Designing a minibinder against ribosomal protein bL17

Our target is the large ribosomal subunit protein bL17 from Pseudomonadota.

Here is its sequence: MRHRCALRKLNRSSSHRLLMLRNMSNSLIEHEVIKTTLPKAKELRKFIEPVITLGKEGSLSNKRLAFNKLRNRGNVIKLFAELGPRYNERPGGYIRILKFGFRKSDNAPMALVELVDRPNLDLSDSDQMKS

And here is the 94-residue binder we start from: QELAPKEELEEFVKSVNYDEFSEEIYNSPEGKELRKQVEKIKREGRMSKKDFKKLLDLYDEIAKEANDNMYSGEGLEKFERDRERYRERKEFRQ

The predicted pose of the binder on its target:
């Protein structure tokens, strides 16, 4: 079993990986659908599903852990106000990864990552869409 | 002397969202220093590894303070009010 202290002793790529996962997590929470490469989508799922589980119970420790992961107050509010209640009866699997072709510049396998059971998207929050 | 990788600088700048800071944190000496250093990265596109480490540590301290303040005393009450307002707006939108 990997120890968290050992992970933090990794090189620059480990620090970059954490920043990237945090940024993708915040984008997913805010927009509920994002486009990324398939390997990043799989890593994102591992990172974000425990975070969404935190939102199911509004304990102080869960709120502190969620902010520590996301560092985004608005998305933490959404997590506990909307996402937690939305998935309260689902034991996991809050994320769907759909294969989405290949990027022409480097032939990378692409994916759409979305939250399951999304509400109607015809609301006027157009600036939340990301690629 | 030794520069931080540009990709890490860019990802860090992307990760900072001032609109999510409380006004108290935003205007604190630490918040002002964070903003100064982020603007320096945007302007110059480069930073030493030593200075970037200090900046990451500064942001970690700000995040810890924000976490402590957000859920302590009046902060927790404000968080719960904002959560309820979020739900009310969500339920009233068409």
């Amino acid at each position: 079993m990997r120890h968290r202290c050992a992970l933090r002793k990794l090189n620059r790529s480990s620090s970059h990986r954490l920043l990237m996962l945090r940024n993708m997590s915040n984008s997913l929470i805010e927009h509920e659908v994002i486009k990324t490469t398939l390997p990043k989508a799989k890593e994102l799922r591992k990172f974000i599903e425990p975070v969404i589980t935190l939102g199911k119970e509004g304990s102080l420790s869960n709120k502190r852990l969620a902010f520590n992961k996301l560092r985004n107050r608005g998305n933490v509010i959404k997590l506990f106000a909307e996402l937690g209640p939305r998935y309260n009866e689902r034991p996991g699997g809050y994320i769907r990864i759909l294969k989405f072709g290949f990027r022409k510049s480097d032939n990378a396998p692409m994916a759409l990552v979305e939250l399951v059971d999304r509400p109607n998207l015809d609301l006027s929050d157009s600036d939340q869409m990301k690629s | 002397q030794e520069l931080a990788p540009k990709e890490e600088l860019e990802e860090f700048v992307k990760s900072v969202n001032y609109d999510e800071f409380s006004e108290e944190i935003y205007n604190s000496p630490e918040g002002k220093e964070l903003r100064k250093q982020v603007e320096k990265i945007k302007r110059e596109g480069r930073m030493s590894k030593k200075d970037f480490k200090k900046l990451l540590d500064l942001y970690d301290e700000i995040a810890k303070e924000a976490n402590d303040n957000m859920y302590s005393g009046e902060g927790l009450e404000k968080f719960e009010r904002d959560r309820e307002r979020y739900r009310e707006r969500k339920e009233f939108r068409q």

Every structure and every binding outcome we discuss comes from computational prediction rather than measurement.

1. We begin with the edit F79I in the binder's helix 5. After it, the binder is predicted to hold the target far more loosely than the starting design does. F79 rests against the target's K63, V76 and I77, whereas I79 meets target V33, with the binder in a different pose. I infer that the broad aromatic ring anchors the original arrangement in a way that a smaller, branched side chain cannot. The starting design remains the current lead.

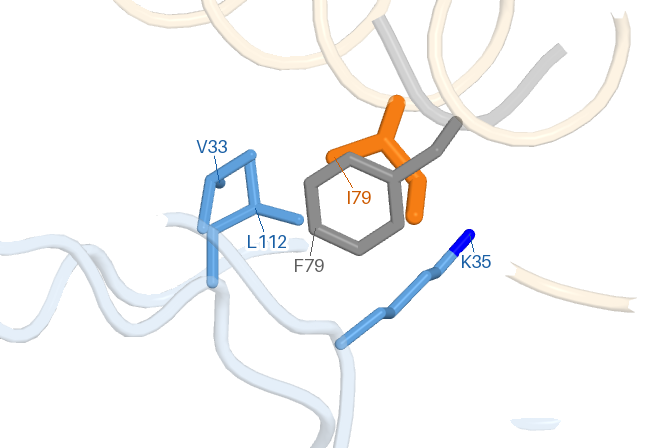
F79I with the old binder laid onto the new pose, showing the old side chain in gray, the new one in orange, and target V33, K35 and L112 in blue. Dashes in these pictures mark polar contacts in a single prediction; the text follows the consensus of the predictions, so the two can differ.

2. This mutant pairs P5W, in a loop, with D82W, in helix 5. The predicted consequence is greatly weakened binding. Beforehand, P5 touches target R12 and D82 forms a salt bridge with target R73. With the tryptophans in, the binder cannot be placed reliably, so we have no new contacts to read. Lost charge pairing or added bulk could be responsible, and we cannot separate the edits. Neither is kept.

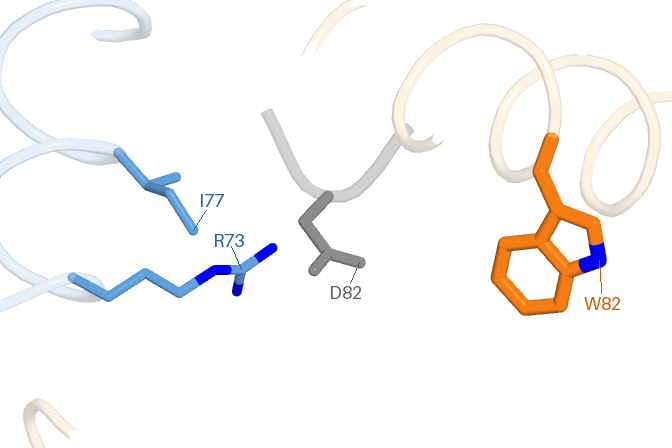
D82W, with the mutant laid onto the earlier design's pose, beside target R73 and I77.

3. Now take K49R in helix 4 together with R83V in helix 5. In silico, the pair should raise affinity for the target. K49 sits near the similarly charged target R12, while R49 makes no lasting contact. R83 touches target F80 and A81 but brings its positive charge close to target K63; the neutral V83 settles against I77 and A81. Elsewhere, binder R87 gains a hydrogen bond to the backbone of target F80, and binder E20 loses one to the backbone of target G74. Relief of charge repulsion is a plausible reason, though neither edit can claim the credit alone. This mutant becomes the current lead.

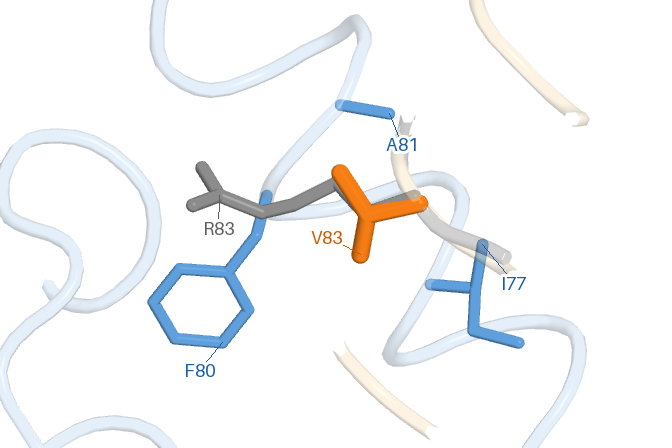
R83V with target I77, F80 and A81.

4. With Y86V, further along helix 5, affinity is expected to stay about where it is. Y86 lies against target I77, K78, A81 and E82 and hydrogen-bonds to E82. Valine gives up that bond and the K78 contact but keeps the rest. Meanwhile, binder V83 picks up target F80, and binder R87 loses a hydrogen bond to the backbone of target A81. A smaller nonpolar group apparently suffices here, but the current lead keeps Y86.

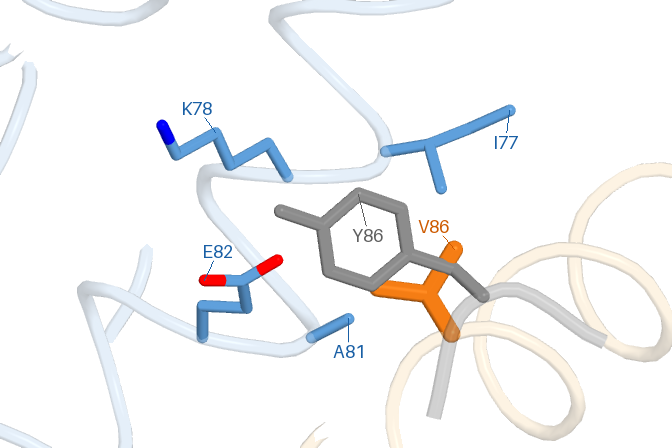
Y86V with target I77, K78, A81 and E82.

5. Next comes E20D, in a binder loop. Judged against the current lead, it confers improved predicted binding. E20 touches target N72 and R73 and hydrogen-bonds to the R73 backbone. D20 keeps that bond while lying against F67 and N72, and binder Y71 gains a hydrogen bond to the backbone of target K63. The charge is unchanged, so the likely advantage is that a side chain shorter by one carbon fits this spot more neatly. We carry E20D forward.

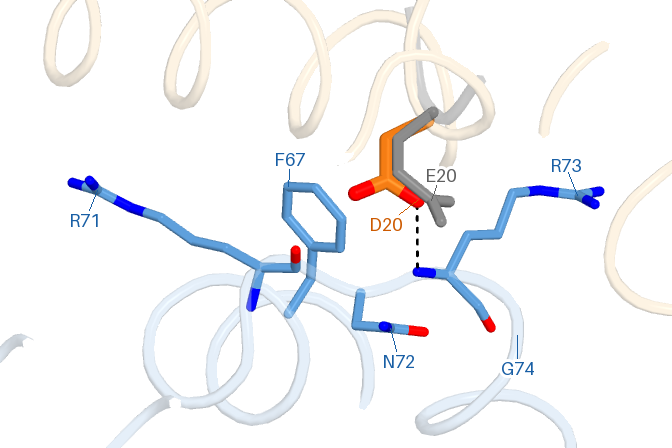
E20D with target F67, R71, N72, R73 and G74.

6. Under L76M, in helix 5, modelled binding is essentially unaffected. Leucine only grazes target L60 and K63, while the longer, more flexible methionine makes fuller contact with K63. That extra contact seems to be worth little, and we stay with leucine.

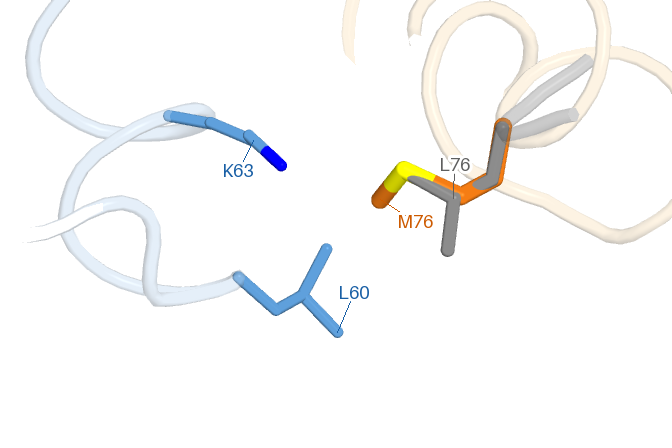
L76M with target L60 and K63.

7. Here we combine the loop edit N17D with V83I in helix 5. After these edits, the binder is expected to grip the target more loosely than the current lead does. N17 brushes target R71 and N72, and D17 brushes only N72. V83 contacts target I77 and A81, but I83, although larger, retains only A81. Binder E11 also loses its packing against target N23, as does binder Y71 against target F67. The added bulk or the new charge may shift the interface, but we cannot tell which. Both edits are dropped.

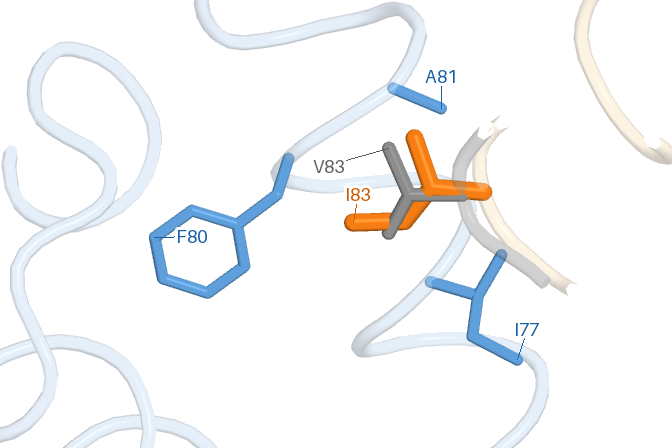
V83I with target I77, F80 and A81.

8. We turn to S15H in the binder's helix 1, and the computed consequence is weakened binding. Serine only skims target L19 and N23. Histidine reaches target L19, R22 and R71 and hydrogen-bonds to N23. These added contacts do not explain the result, though perhaps the rigid ring is awkward to accommodate. The current lead keeps its serine.

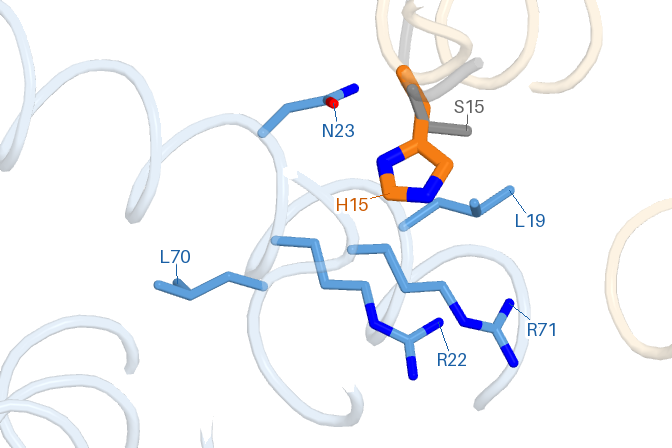
Binder edit S15H with target L19, R22, N23, L70 and R71.

9. The edit Y71F removes a hydroxyl group from helix 4. In silico, this should increase affinity. Y71 lies against target L60, K63, R64 and F67 and hydrogen-bonds to the K63 backbone. F71 stays against K63, R64 and F67, and its own backbone still bonds to R64. The L60 contact and the bond to K63 go, along with the packing of binder E11 against target N23. My reading is that the site prefers a plain ring: a hydroxyl must shed water to enter an interface, and its hydrogen bond may not repay that cost. Y71F joins the current lead.

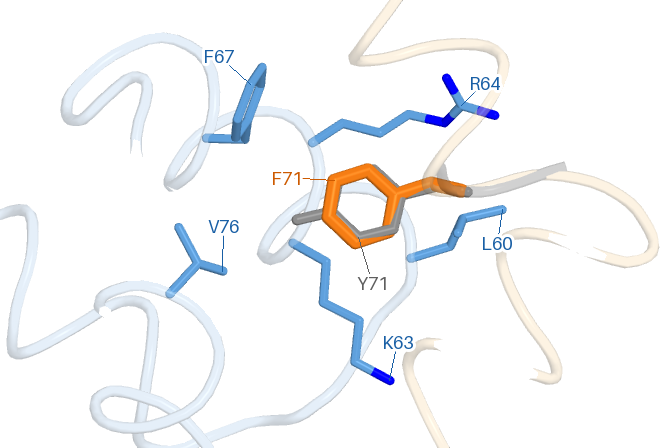
Y71F with target L60, K63, R64, F67 and V76.

10. If we make N67M, also in helix 4, predicted affinity stays put. Both side chains rest against target R64 and F67, but methionine cannot make asparagine's hydrogen bond to the R64 backbone. Binder F71 gains contact with target L60 and loses its backbone bond to R64, while binder A66 parts from target F67. Nonpolar contact may roughly compensate for the lost bonds. We keep N67.

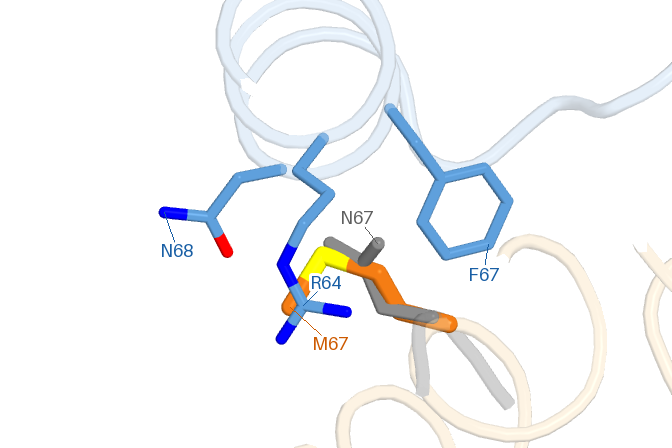
N67M with target R64, F67 and N68.

11. Back in the binder's helix 1, we try S15E. Compared with the current lead, it confers no real change in computed binding. In place of serine's faint contact with target L19 and N23, glutamate leans on target R22 and forms salt bridges with R22 and R71. Binder D20 gains contact with target R73, and binder E11 loses target H16. Salt bridges compete with water and restrict flexible side chains, which may be why these bring no net benefit. The edit is not retained.

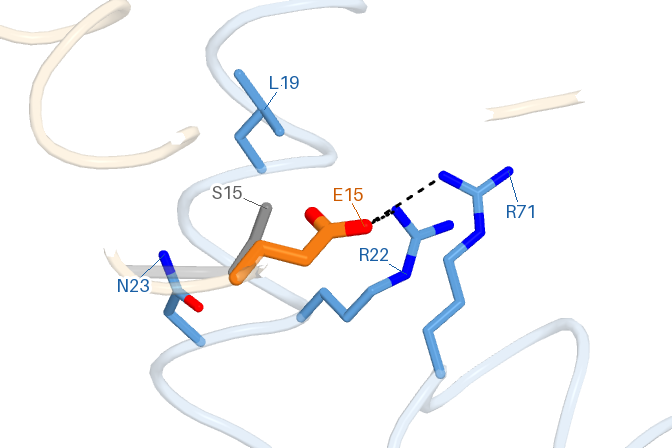
Binder edit S15E with target L19, R22, N23 and R71.

12. This mutant carries D20W in the loop and N67W in helix 4. Under these edits, predicted binding is worse. W20 touches target F67 and R71, giving up aspartate's contact with N72 and its bond to the R73 backbone. W67 keeps its contact and hydrogen bond with target R64 but leaves F67. Binder S15, N17 and D19 pick up contacts, yet helix 4 loses several: A66 with target F67, and both the D68 salt bridge and the F71 backbone bond with target R64. One or both bulky rings may be displacing their neighbours. We keep neither.

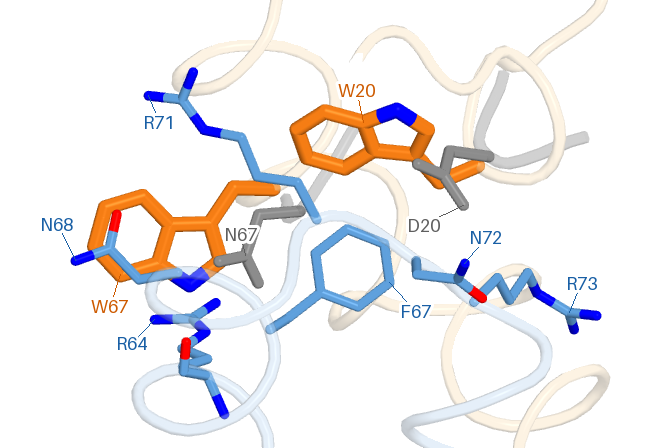
D20W and N67W with target R64, F67, N68, R71, N72 and R73.

13. After K90L, in helix 5, the binder is modelled as holding on about as tightly as the current lead does. Lysine and leucine both touch target E82, which suggests that a positive charge is dispensable here. Binder E11 loses contact with target H16, and binder R87 loses its bond to the backbone of target A81, at no evident cost. K90 stays.

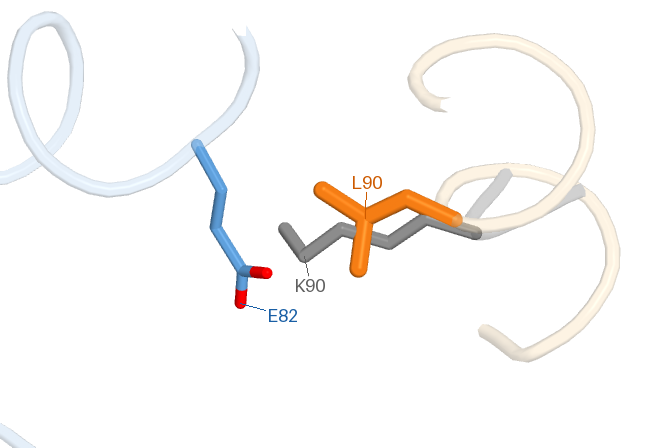
K90L with target E82.

14. Now we put E8H in helix 1 alongside F71D in helix 4. The expected consequence is much weaker binding. E8 touches target H16, whereas H8 touches and hydrogen-bonds to both target S15 and H16. D71 forms a salt bridge with target R64 but lacks the ring's contacts with K63 and F67. Binder M70 moves from target F67 and R73 to L60 and K63, binder D20 also loses F67, and binder D82 gains target I77. I suspect that removing the ring unravels the packing around F67, although E8H could contribute. The current lead is unchanged.

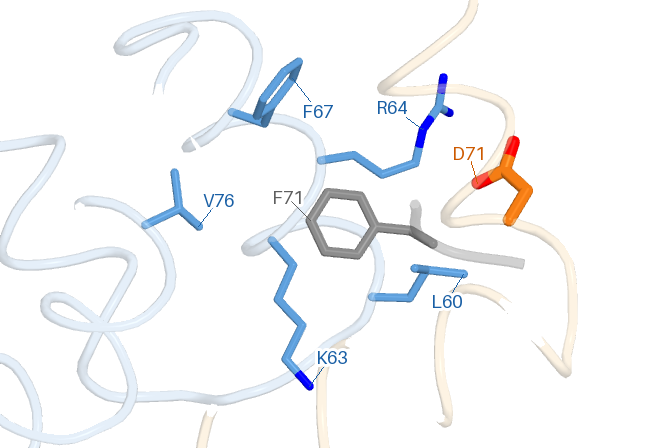
F71D with target L60, K63, R64, F67 and V76.

15. The loop edit D20N removes a charge at nearly constant size. In silico, it should not appreciably alter affinity. Asparagine keeps the contact with target F67 and the bond to the R73 backbone, loses N72, and adds a bond to the backbone of target R71. Binder R87 loses its bond to the backbone of target A81. Taken with E20D, this suggests that short length and hydrogen bonding matter more here than charge. We keep D20.

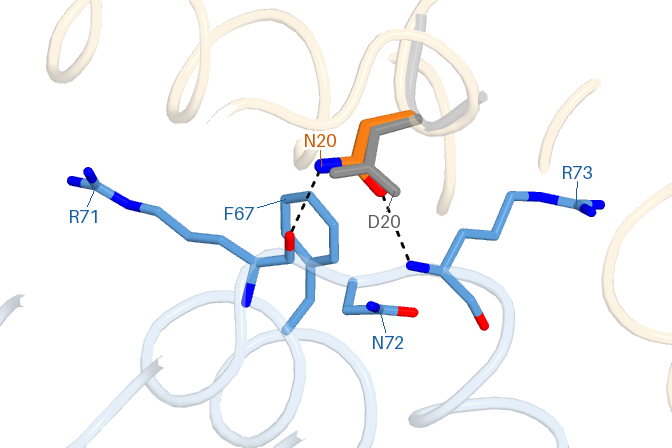
D20N with target F67, R71, N72 and R73.

16. With A63D, in helix 4, affinity is predicted to decrease. Alanine sits against target R71. Aspartate keeps that contact and adds a salt bridge, while binder A66 loses target F67 and binder D20 gains target R73. The new charge pair may not cover the cost of stripping water from aspartate, which is also a much poorer helix former than alanine. The edit is set aside.

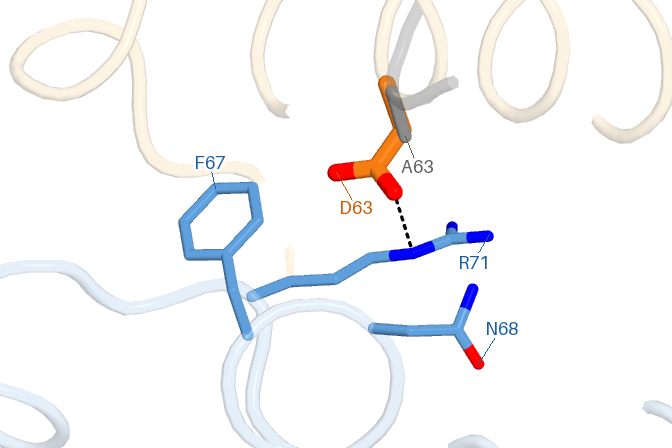
A63D with target F67, N68 and R71.

The best design overall is therefore mutant 9, which carries E20D, K49R, Y71F and R83V and is predicted to bind far better than the starting design, with a confidently modelled interface.

Here is its sequence: QELAPKEELEEFVKSVNYDDFSEEIYNSPEGKELRKQVEKIKREGRMSRKDFKKLLDLYDEIAKEANDNMFSGEGLEKFERDVERYRERKEFRQ

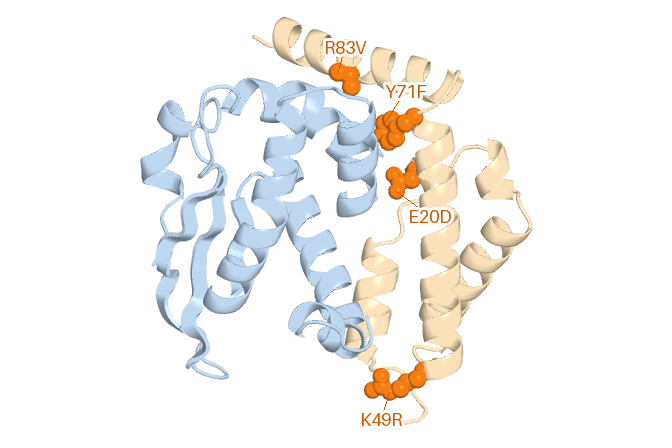
The whole final complex, with the target in pale blue, the binder in pale orange and the side chains that differ from the start as orange spheres.

So what does this target want? The predictions favor aromatic rings at binder positions 71 and 79, facing the target's helical surface around K63, R64, F67, V76 and I77. Phenylalanine is the best residue tried at both. Binder A63, A66, N67 and M70 extend this packing, while D60, D68, E80 and D82 pair with target R71, R64, K63 and R73 respectively. Helix 1 adds E8, E11 and F12 along the target stretch from H16 to N23. Most of these supporting residues are never edited alone, so their individual worth is uncertain.

The predictions also favor a short hydrogen-bonding side chain, aspartate or asparagine, at binder position 20, and alanine over aspartate at 63. A compact nonpolar residue appears to suit 83, though that evidence comes only from paired edits. Binder positions 67, 76, 86 and 90 each tolerate a nonpolar replacement without gaining from it.

Finally, the predictions argue against giving up either ring and against histidine at binder position 15. More tentatively, they disfavor positive charge near target K63 or R12, and tryptophans in place of small interface residues. And an extra salt bridge or hydrogen bond does not by itself improve predicted binding to this target.